An arginine stands on a β-strand of the mRNA interferase MazF from Actinomycetes, followed by a proline, a leucine and two glycines. This strand and its neighbouring loops form the site that an antibody Fv faces here. All structures and effects below come from computational prediction, and real binding could differ.

Target sequence: MGREKCQQGVVGTRLMHPIWLAQLDKTRPVLVLTREEVRAARDLVTVAPITSTVRGLSSEVVVGRRNGLDHESVVNLDSIATVPRKVLVRPLGGLLEEQEYDLTRAFQEAFDLAD

Starting design: VH: EVQLQQSGPELVKPGASVKMSCKASGYSSNFGSFHWVKQKPGQGLEWIGYIFLPQDYIKYNEKFKGKATLTSDKSSSTAYMELSSLTSEDSAVYYCARGIHLQYWGQGTLVTVSA VL: DIVMTQSPATLSVTPGDRVSLSCRASQSISDSLHWYRQKSHESPRLLIKYASERASGIPSRFSGSGSGSDFTLSINSVEPEDVGVYYCQNDKGDPITFGSGTKLEIK

Predicted starting complex, target first:
């Protein structure tokens, strides 16, 4: 029985929230919110767009080159969409473990959720 | 700054296998795909597939399934491609490429299949 | 597979000419079209991404246009260094596919 941190570190090779290139209204990166074990069995996937337009909102998560992107960007949780899985073109990267907490906070802000 | 260094030319006999490498340097992240592209002498470009790191997610062009095998060593930022059951049709330059828009290319590995 | 058809196969021009290279996709690929130039004995170099966006370091004489299935690469004043083969690339479909190329030559 390993420690939770050690198991999380070992599981860290598995992306909790991958970033994919997606063909939406235009081709752009998205953060995939639908969990991996469900994605293969479904025709739809829920994503948040990633954009270089930074508004400074608490519902945004800063991402960049360390996440597999070409420049600094933000995940916009105010613009979540459920789209056909086929619009996902290919993987680009993902959130880092230290950014997962930021995602949780941004989600709570975007949807007015209690702690 | 981003550089892809490929292994040297290979002269091999029909029926053999060959394994080539592509080492990346100058990246600010461990995320990314290594794409492989074939170019026969005097001909165009054919996409073989990619391996996405660090998850080792692999996508093959169906035409190359069974011919090409993609692997990686994420600790050294190196991707490998093995070509099996070589014939004269496999004589080509093989490029690796990276970047969201395939903007970074290696120098190519020449494979010559000759009796 | 999405077939990318390029025309003409060969284009012979004089320095200073304005030229246009055509690329047609067998089905709509929206804006997921990239252009490359490959000089003799070199790796391909990205020129234009997403049909119209110049890649870093590409001179302003290069421009791209089009959407859907018809795309054009324009060079508004050809220079001797522009000799090479130009490829368009589909980045929407599976697999990724390239056109057969347009060879640009100087007279």
């Amino acid at each position: 029985m390993g420690r939770e941190k050690c198991q999380q570190g070992v599981v860290g090779t598995r992306l909790m929230h991958p970033i994919w290139l997606a063909q939406l209204d235009k081709t752009r990166p998205v953060l995939v919110l639908t969990r991996e074990e469900v994605r293969a069995a479904r025709d739809l996937v829920t994503v948040a767009p990633i954009t270089s337009t930074v508004r400074g909102l608490s519902s945004e998560v800063v991402v960049g080159r360390r996440n597999g992107l070409d420049h600094e960007s933000v995940v916009n949780l105010d613009s979540i969409a459920t789209v056909p899985r086929k619009v996902l073109v290919r993987p680009l990267g993902g959130l880092l473990e230290e950014q997962e907490y930021d995602l949780t906070r941004a989600f709570q802000e975007a949807f007015d959720l209690a702690d | 700054e981003v550089q892809l260094q490929q292994s040297g030319p290979e002269l091999v006999k029909p029926g053999a296998s060959v394994k080539m490498s592509c080492k990346a340097s100058g990246y600010s992240s461990n995320f990314g795909s290594f794409h492989w592209v074939k170019q026969k002498p005097g001909q165009g470009l054919e996409w073989i597939g990619y391996i996405f790191l660090p998850q080792d997610y692999i996508k093959y062009n169906e035409k190359f399934k069974g011919k090409a095998t993609l692997t990686s060593d994420k600790s050294s930022s190196t991707a490998y491609m093995e070509l099996s059951s070589l014939t004269s049709e496999d004589s080509a330059v093989y490029y690796c490429a990276r970047g969201i828009h395939l903007q970074y290319w290696g120098q190519g590995t020449l494979v010559t299949v000759s009796a | 597979d999405i077939v990318m058809t390029q025309s003409p196969a060969t284009l012979s021009v004089t320095p200073g000419d304005r030229v246009s290279l055509s690329c047609r996709a067998s089905q709509s690929i929206s804006d997921s079209l990239h252009w490359y130039r490959q000089k003799s004995h070199e790796s391909p170099r990205l020129l234009i991404k997403y049909a119209s966006e110049r890649a870093s370091g590409i001179p302003s004489r290069f421009s791209g246009s089009g959407s859907g299935s018809d795309f054009t690469l324009s060079i508004n004043s050809v220079e001797p260094e522009d000799v090479g083969v130009y490829y368009c690339q589909n980045d929407k479909g599976d697999p990724i596919t390239f056109g057969s190329g347009t060879k640009l030559e100087i007279k």

Binder residues are marked HC (heavy chain) or LC (light chain) and numbered sequentially along each chain; unmarked residues belong to MazF. Each step is compared with the working design, the best so far.

## Step 1: HC position 28

Is the HC Ser28→Gln variant predicted to be a stronger binder? No, it binds about as well. The serine, in CDR-H1, only grazes Arg65 and Arg66 in a target loop, and glutamine finds no lasting partner. HC Tyr57 also slips off Trp20, without evident cost. The working design stays as it is.

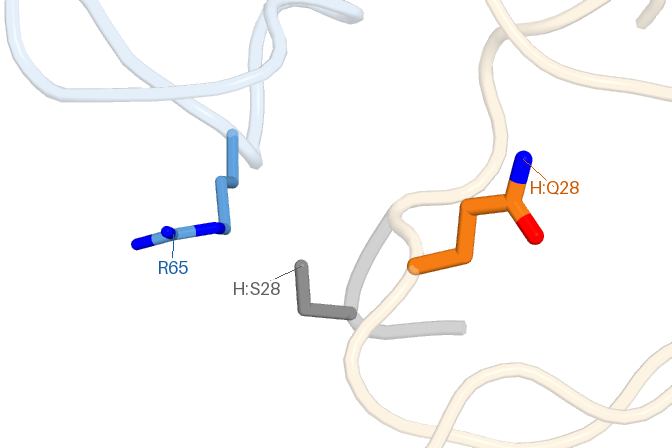
HC Ser28→Gln beside Arg65, with the old side chain gray, the new one orange and the target's residues blue. The close-ups each come from a single predicted structure, whose polar contacts are dashed; some don't hold up in repeat predictions, and the text doesn't count them.

## Step 2: HC position 55 and LC position 92

True or false: HC Gln55→Glu with LC Lys92→Tyr would favor binding? False; predicted binding is essentially unaffected. In CDR-H2, the glutamine hydrogen-bonds to the Thr13 backbone and rests on Leu15, whereas glutamate merely brushes that stretch. In CDR-L3, tyrosine lies against Gln23 as lysine does and adds a hydrogen bond through its own backbone. The effects may cancel, or both may be small. Neither substitution is kept.

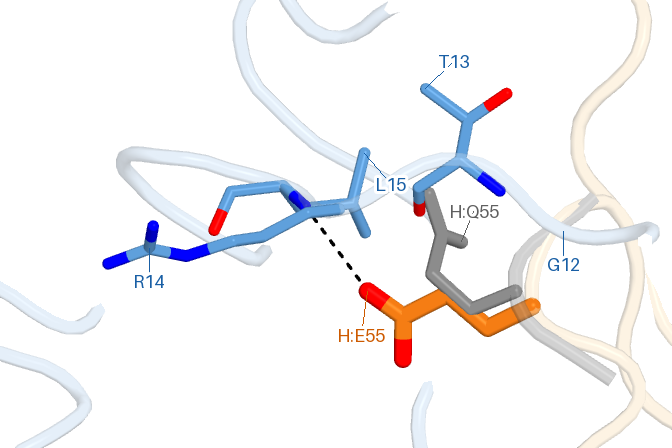
HC Gln55→Glu near Gly12, Thr13, Arg14 and Leu15.

## Step 3: HC position 33

Is binding diminished in the HC Ser33→Tyr variant? Yes, it is predicted to be greatly diminished. This CDR-H1 serine sits just within reach of Pro91, and with tyrosine no reliable arrangement of the complex emerges. A light contact need not mean spare room: the ring is probably too large for the space. Serine stays.

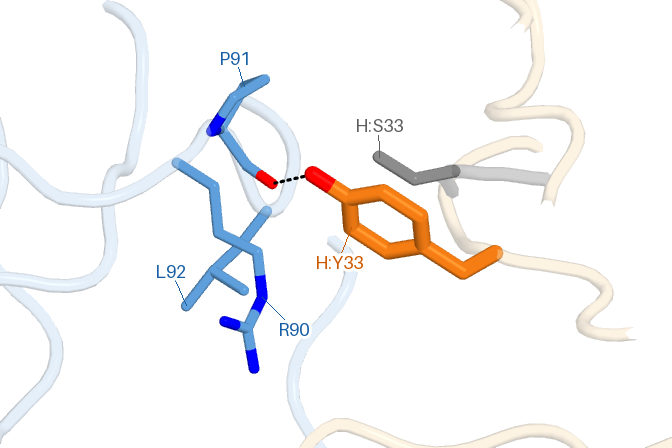
HC Ser33→Tyr with Arg90, Pro91 and Leu92.

## Step 4: HC positions 55 and 57

What happens when the binder carries HC Gln55→Glu and HC Tyr57→Asp? Modelled binding probably stays level. The glutamate gives up Thr13 and Leu15 for a faint touch on Met16, and the aspartate loses the tyrosine's packing against Trp20 and Pro91. This part of CDR-H2 appears to contribute little. The pair is set aside.

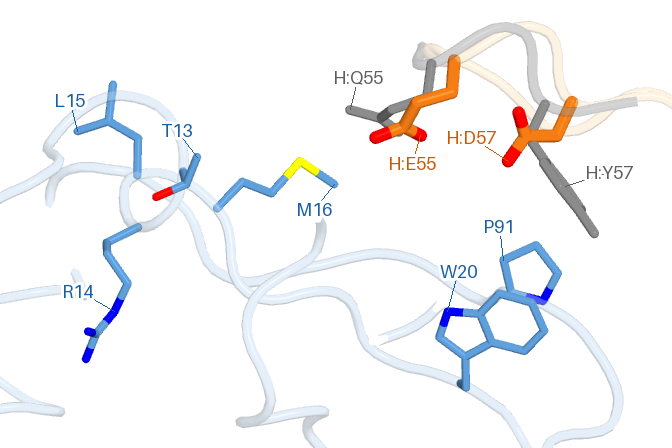
HC Gln55→Glu and HC Tyr57→Asp near Thr13, Leu15, Met16, Trp20 and Pro91.

## Step 5: HC position 31

Is binding gained or reduced with HC Phe31→Asn? Gained, according to the prediction. The CDR-H1 phenylalanine spreads over Leu15, Asn67, Gly93, Gly94 and Leu96. Asparagine still lies on the glycines, but also hydrogen-bonds to the backbone of Arg66 and Gly94. Glycines leave the main chain accessible, which may suit a small amide better than a ring.

The neighbours adjust too. HC Tyr27 settles against Arg65, and HC Ser28 bonds to the Arg65 backbone and packs against Arg66, while HC Ser29 releases Arg66 and HC Phe52 leaves Leu92. HC Asn31 joins the working design.

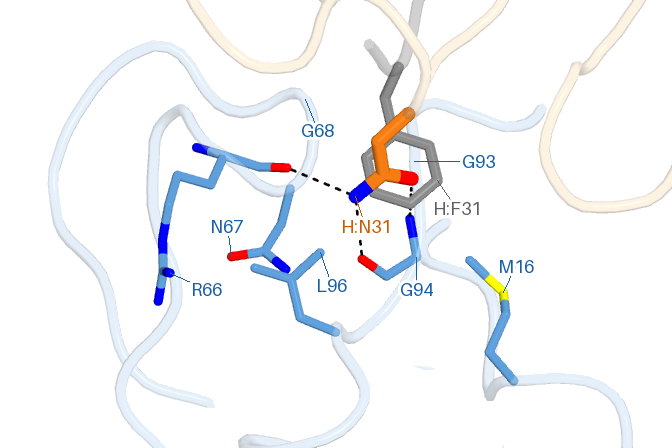
HC Phe31→Asn among Arg66, Asn67, Gly93, Gly94 and Leu96.

## Step 6: LC position 29

Is the LC Ile29→Leu variant expected to be worse at binding than the working design? No, it is about equivalent. Both isomers make only glancing contact with Gln23 from CDR-L1, so moving the side chain's branch changes little at the interface. Isoleucine remains.

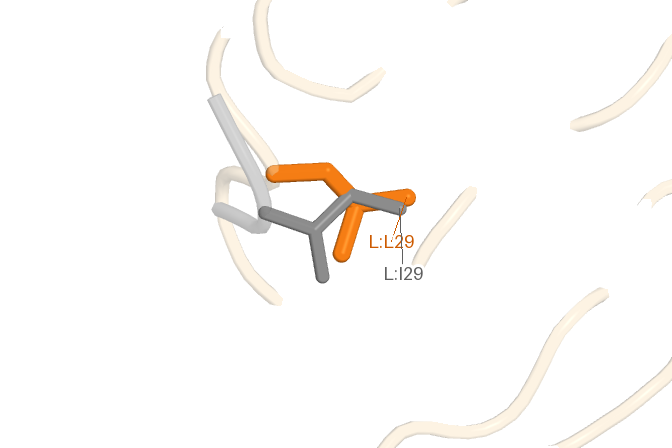
LC Ile29→Leu, with no target residue near enough to be drawn.

## Step 7: HC positions 27 and 31

Does HC Tyr27→Phe with HC Asn31→Ser make a stronger binder? No, it is predicted to be much weaker. Phenylalanine loses the tyrosine's hold on Arg65. Serine only skims Leu92, Gly93 and Gly94, perhaps being too short to bridge the Arg66 and Gly94 backbones as asparagine does. HC Ser29 returns to Arg66, while CDR-H2 loses packing on Met16 and Pro18. This step cannot divide the loss between the substitutions, and both are dropped.

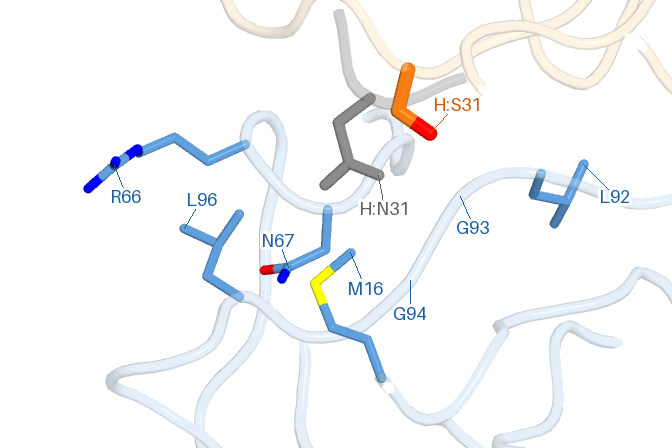
HC Asn31→Ser near Arg66, Leu92, Gly93 and Gly94.

## Step 8: HC positions 100 and 101

True or false: HC Ile100→Glu with HC His101→Thr would favor binding? True, in the model. In CDR-H3, the isoleucine packs against Asp70 and Leu92 and bonds to Arg90 through its own backbone. Glutamate preserves these contacts, packs on Leu69, hydrogen-bonds to the Asp70 backbone and makes a main-chain bond with Gly68. Threonine hydrogen-bonds to Asp70, which histidine scarcely reaches.

The new bonds seem to outweigh the like charges of the glutamate and Asp70. CDR-L1 also gains contacts with Gln23, Lys26 and Thr27, though HC Ser28 loses its bond to Arg65 and HC Phe52 leaves Pro18. The gain belongs to the pair, and both enter the working design.

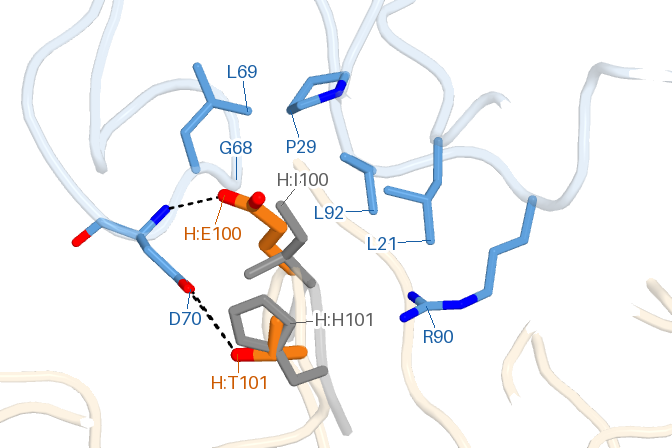
HC Ile100→Glu and HC His101→Thr with Gly68, Leu69, Asp70, Arg90 and Leu92.

## Step 9: HC positions 52 and 100

Is binding diminished with HC Phe52→Arg and HC Glu100→Trp? Yes, the prediction falls sharply, and the complex can no longer be placed with confidence. The CDR-H2 phenylalanine covers Met16, Pro91 and Gly93, a largely nonpolar patch that may suit a charge poorly. Tryptophan could crowd the glutamate's place between the Asp70 loop and Leu92. Either might be responsible, and neither is kept.

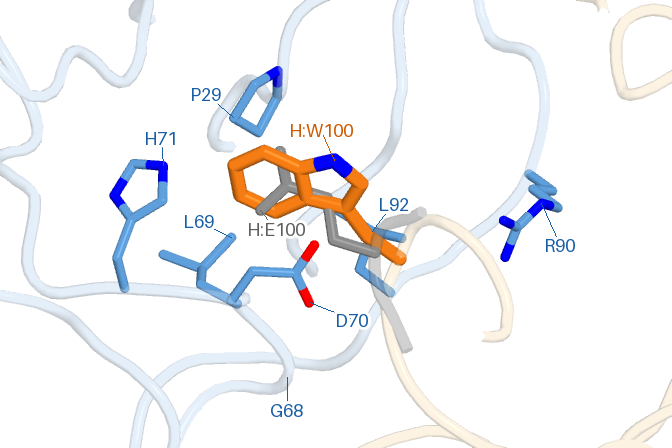
HC Glu100→Trp near Gly68, Leu69, Asp70, Arg90 and Leu92.

## Step 10: HC position 102 and LC position 91

What happens when the binder carries HC Leu102→Glu and LC Asp91→Val? Modelled binding probably deteriorates, and by a wide margin. The CDR-L3 aspartate forms a salt bridge with Arg90, whereas valine offers only a backbone hydrogen bond. In CDR-H3, the leucine's faint contact with Arg90 gives way to a glutamate loosely near Arg65 and Asp70. The binder shifts, and CDR-H1 loses contacts with Arg65, Arg66 and Pro91. The two effects cannot be separated here, and the pair is discarded.

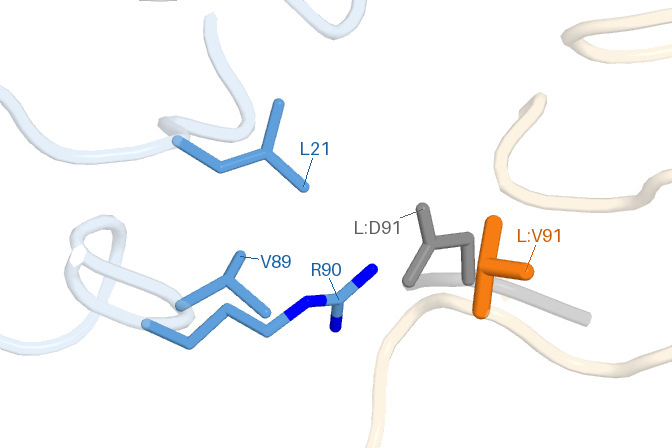
LC Asp91→Val beside Leu21, Val89 and Arg90.

## Step 11: HC position 32

Is binding gained or reduced with HC Gly32→Pro? It is predicted to be reduced. The glycine lightly meets Leu92 and Gly93, and proline makes no stable contact. HC Asn30 picks up Leu96, but HC Ser28 and HC Asn31 both lose their bonds to the Arg66 backbone. Proline's rigid ring plausibly bends CDR-H1 out of a useful shape, so glycine stays.

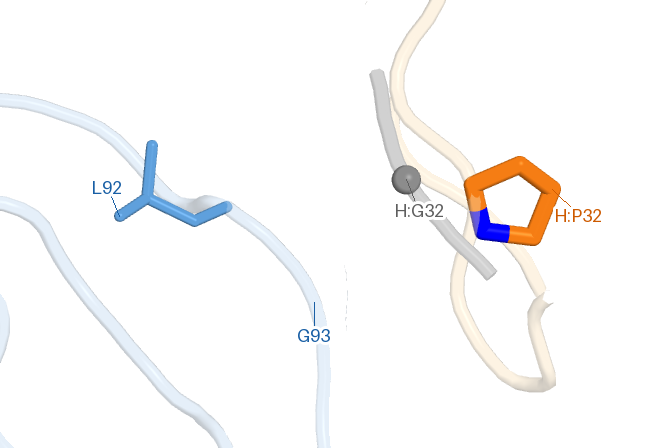
HC Gly32→Pro next to Leu92 and Gly93.

## Step 12: HC position 100

Is the HC Glu100→Ile variant worse at binding than the working design? Yes, it is expected to be worse. Isoleucine still packs on Leu69, Asp70 and Leu92, and its backbone bonds to Asp70 and Arg90, but the Gly68 bond disappears and the side chain cannot accept a hydrogen bond. CDR-H1 trades bonds to Arg66 and Pro91 for other contacts. Since HC Thr101 is still present, this reversal shows that the glutamate itself helps in this setting, and it is retained.

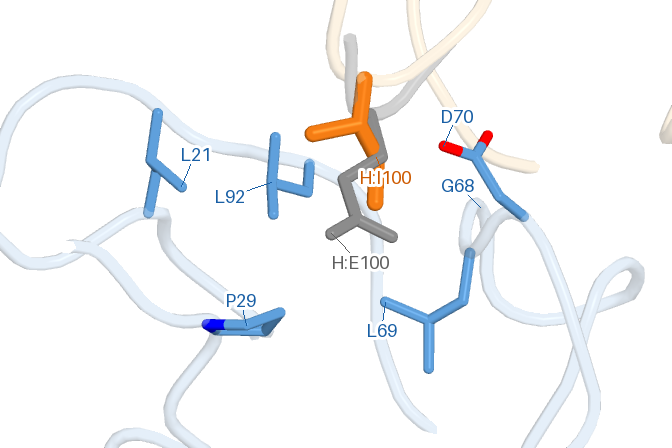
HC Glu100→Ile with Gly68, Leu69, Asp70 and Leu92.

## Step 13: HC position 102

Is HC Leu102→Glu alone a route to a stronger binder? No, the predicted binder is far weaker, with no dependable docked structure. The leucine's slight contact with Arg90 does not explain this. Another acid near Asp70 and HC Glu100 may be repelled, or leucine may support the CDR-H3 loop. This substitution could account for the loss in step 10, leaving the value of the Arg90 salt bridge unsettled. Leucine stays.

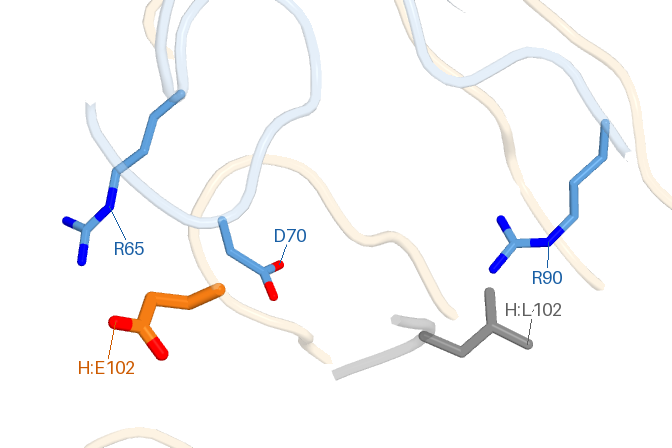
HC Leu102→Glu laid onto the working design's pose, near Arg65, Asp70 and Arg90.

## Step 14: HC position 57

True or false: HC Tyr57→Ala would favor binding? False; computed binding is roughly unaffected. In the working design the tyrosine only skirts Trp20 and Pro91, and alanine keeps contact with neither. As step 4 suggests, the ring seems dispensable, but removing it earns nothing, so it remains.

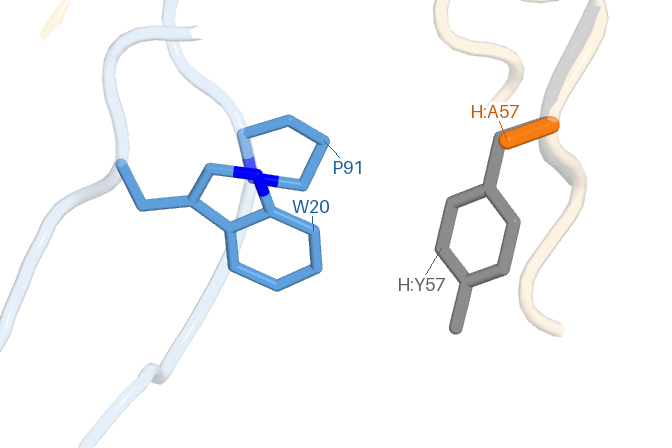
HC Tyr57→Ala near Trp20 and Pro91.

## Step 15: HC position 33 and LC position 32

Is binding diminished with HC Ser33→Lys and LC Ser32→Gln? Yes, it is predicted to be severely diminished, and no trustworthy pose results. HC Ser33 now hydrogen-bonds to the Pro91 backbone, while LC Ser32, in CDR-L1, bonds to Gln23 and Thr27. Longer side chains could overshoot these close partners, though the pair leaves individual blame uncertain. Both serines stay.

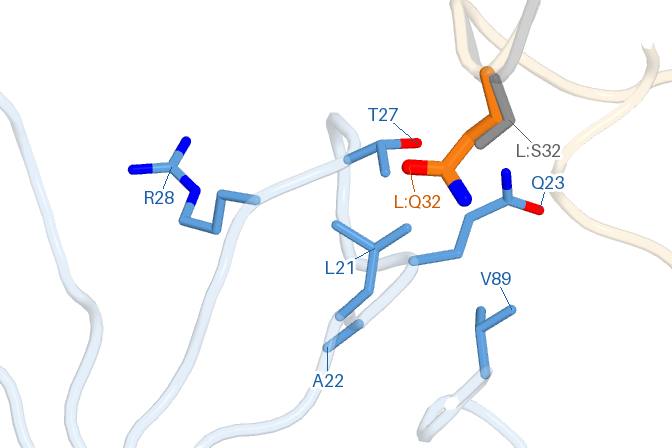
LC Ser32→Gln laid onto the working design's pose, near Leu21, Gln23 and Thr27.

## Step 16: HC positions 33 and 101

What happens when the binder carries HC Ser33→Met and HC Thr101→Asn? Modelled binding probably deteriorates substantially. Methionine packs on Pro91 and Leu92 in place of the serine's hydrogen bond, and asparagine loses the threonine's bond to Asp70, only brushing Arg90. Nearby, HC Tyr50 leaves Arg90 and HC Phe52 leaves Met16. Crowding at HC position 33 would fit the tyrosine and lysine results, but the lost Asp70 bond may also matter. Neither substitution is adopted.

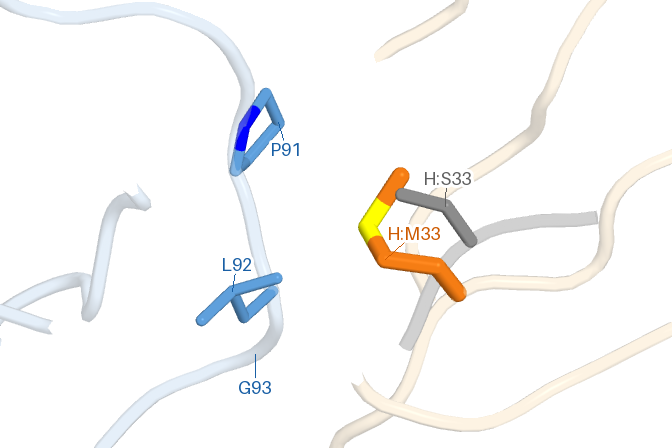
HC Ser33→Met with Pro91, Leu92 and Gly93.

## Step 17: HC position 27

Is binding gained or reduced with HC Tyr27→Asp? Neither; the prediction is about unchanged. The tyrosine lies against Arg65 and hydrogen-bonds to it. Aspartate hardly reaches the arginine and forms no salt bridge, despite its complementary charge. HC Ser28 switches its bond from the backbone of Arg66 to that of Arg65. Tyrosine is retained.

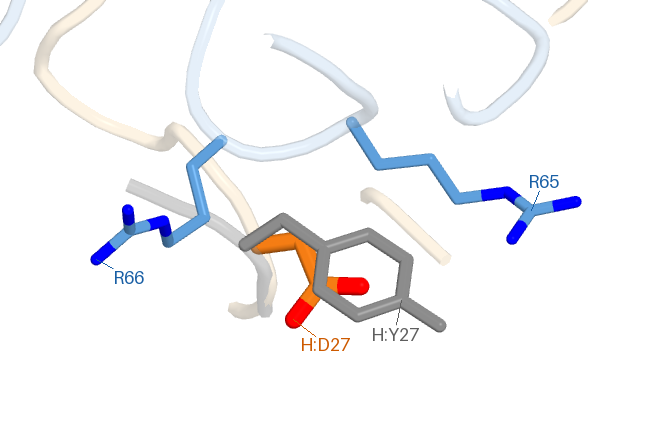
HC Tyr27→Asp beside Arg65 and Arg66.

## Step 18: HC positions 27 and 57

Is the variant with HC Tyr27→Lys and HC Tyr57→His worse at binding than the working design? No, it is predicted to be about equivalent. Lysine loses contact with Arg65, while histidine sits more closely on Trp20 and Pro91 than tyrosine does. Neither is carried forward. The apparent tolerance of HC position 27 for either charge suggests that the loss in step 7 comes mainly from replacing HC Asn31.

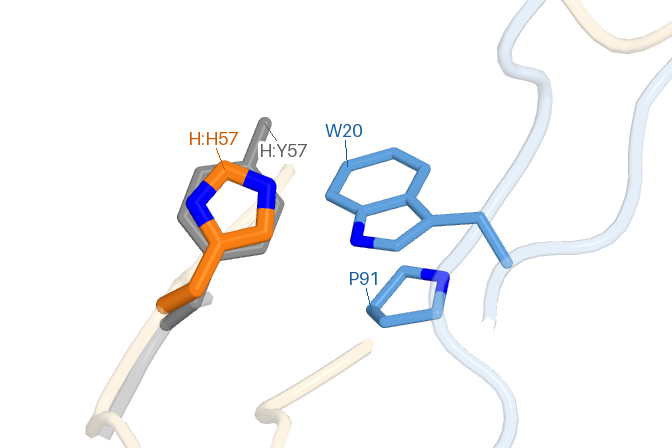
HC Tyr57→His near Trp20 and Pro91.

## What MazF favors

The best design overall is the one from step 8, carrying HC Phe31→Asn, HC Ile100→Glu and HC His101→Thr. It is predicted to bind far better than the start, with a confidently modelled interface.

Final design: VH: EVQLQQSGPELVKPGASVKMSCKASGYSSNNGSFHWVKQKPGQGLEWIGYIFLPQDYIKYNEKFKGKATLTSDKSSSTAYMELSSLTSEDSAVYYCARGETLQYWGQGTLVTVSA VL: DIVMTQSPATLSVTPGDRVSLSCRASQSISDSLHWYRQKSHESPRLLIKYASERASGIPSRFSGSGSGSDFTLSINSVEPEDVGVYYCQNDKGDPITFGSGTKLEIK

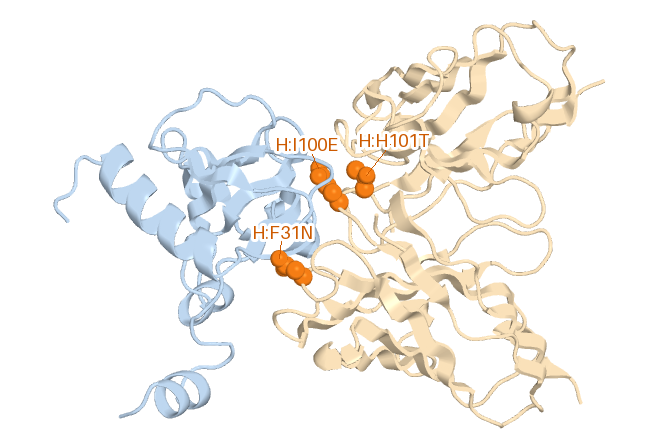
The whole final complex, with MazF pale blue, the binder pale orange and side chains that differ from the start as orange spheres.

The predictions favor polar side chains that reach the target's main chain: asparagine at HC position 31, bridging Arg66 and Gly94, and glutamate at HC position 100, against the Gly68–Asp70 loop. HC Thr101, HC Gln103 and LC Lys49 engage Asp70. Around them, HC Tyr50 and HC Phe52 cover Pro91, LC Asp91 pairs with Arg90, and LC Ser32 holds Gln23 and Thr27, although none of these supporting roles is tested alone.

The predictions also favor a small serine at HC position 33, a flexible glycine at HC position 32 and the leucine at HC position 102. Bulk, proline and an added acid, respectively, are the things to avoid there. HC positions 27, 28, 55 and 57 and LC positions 29 and 92 appear to tolerate change, with little predicted gain from the substitutions tried.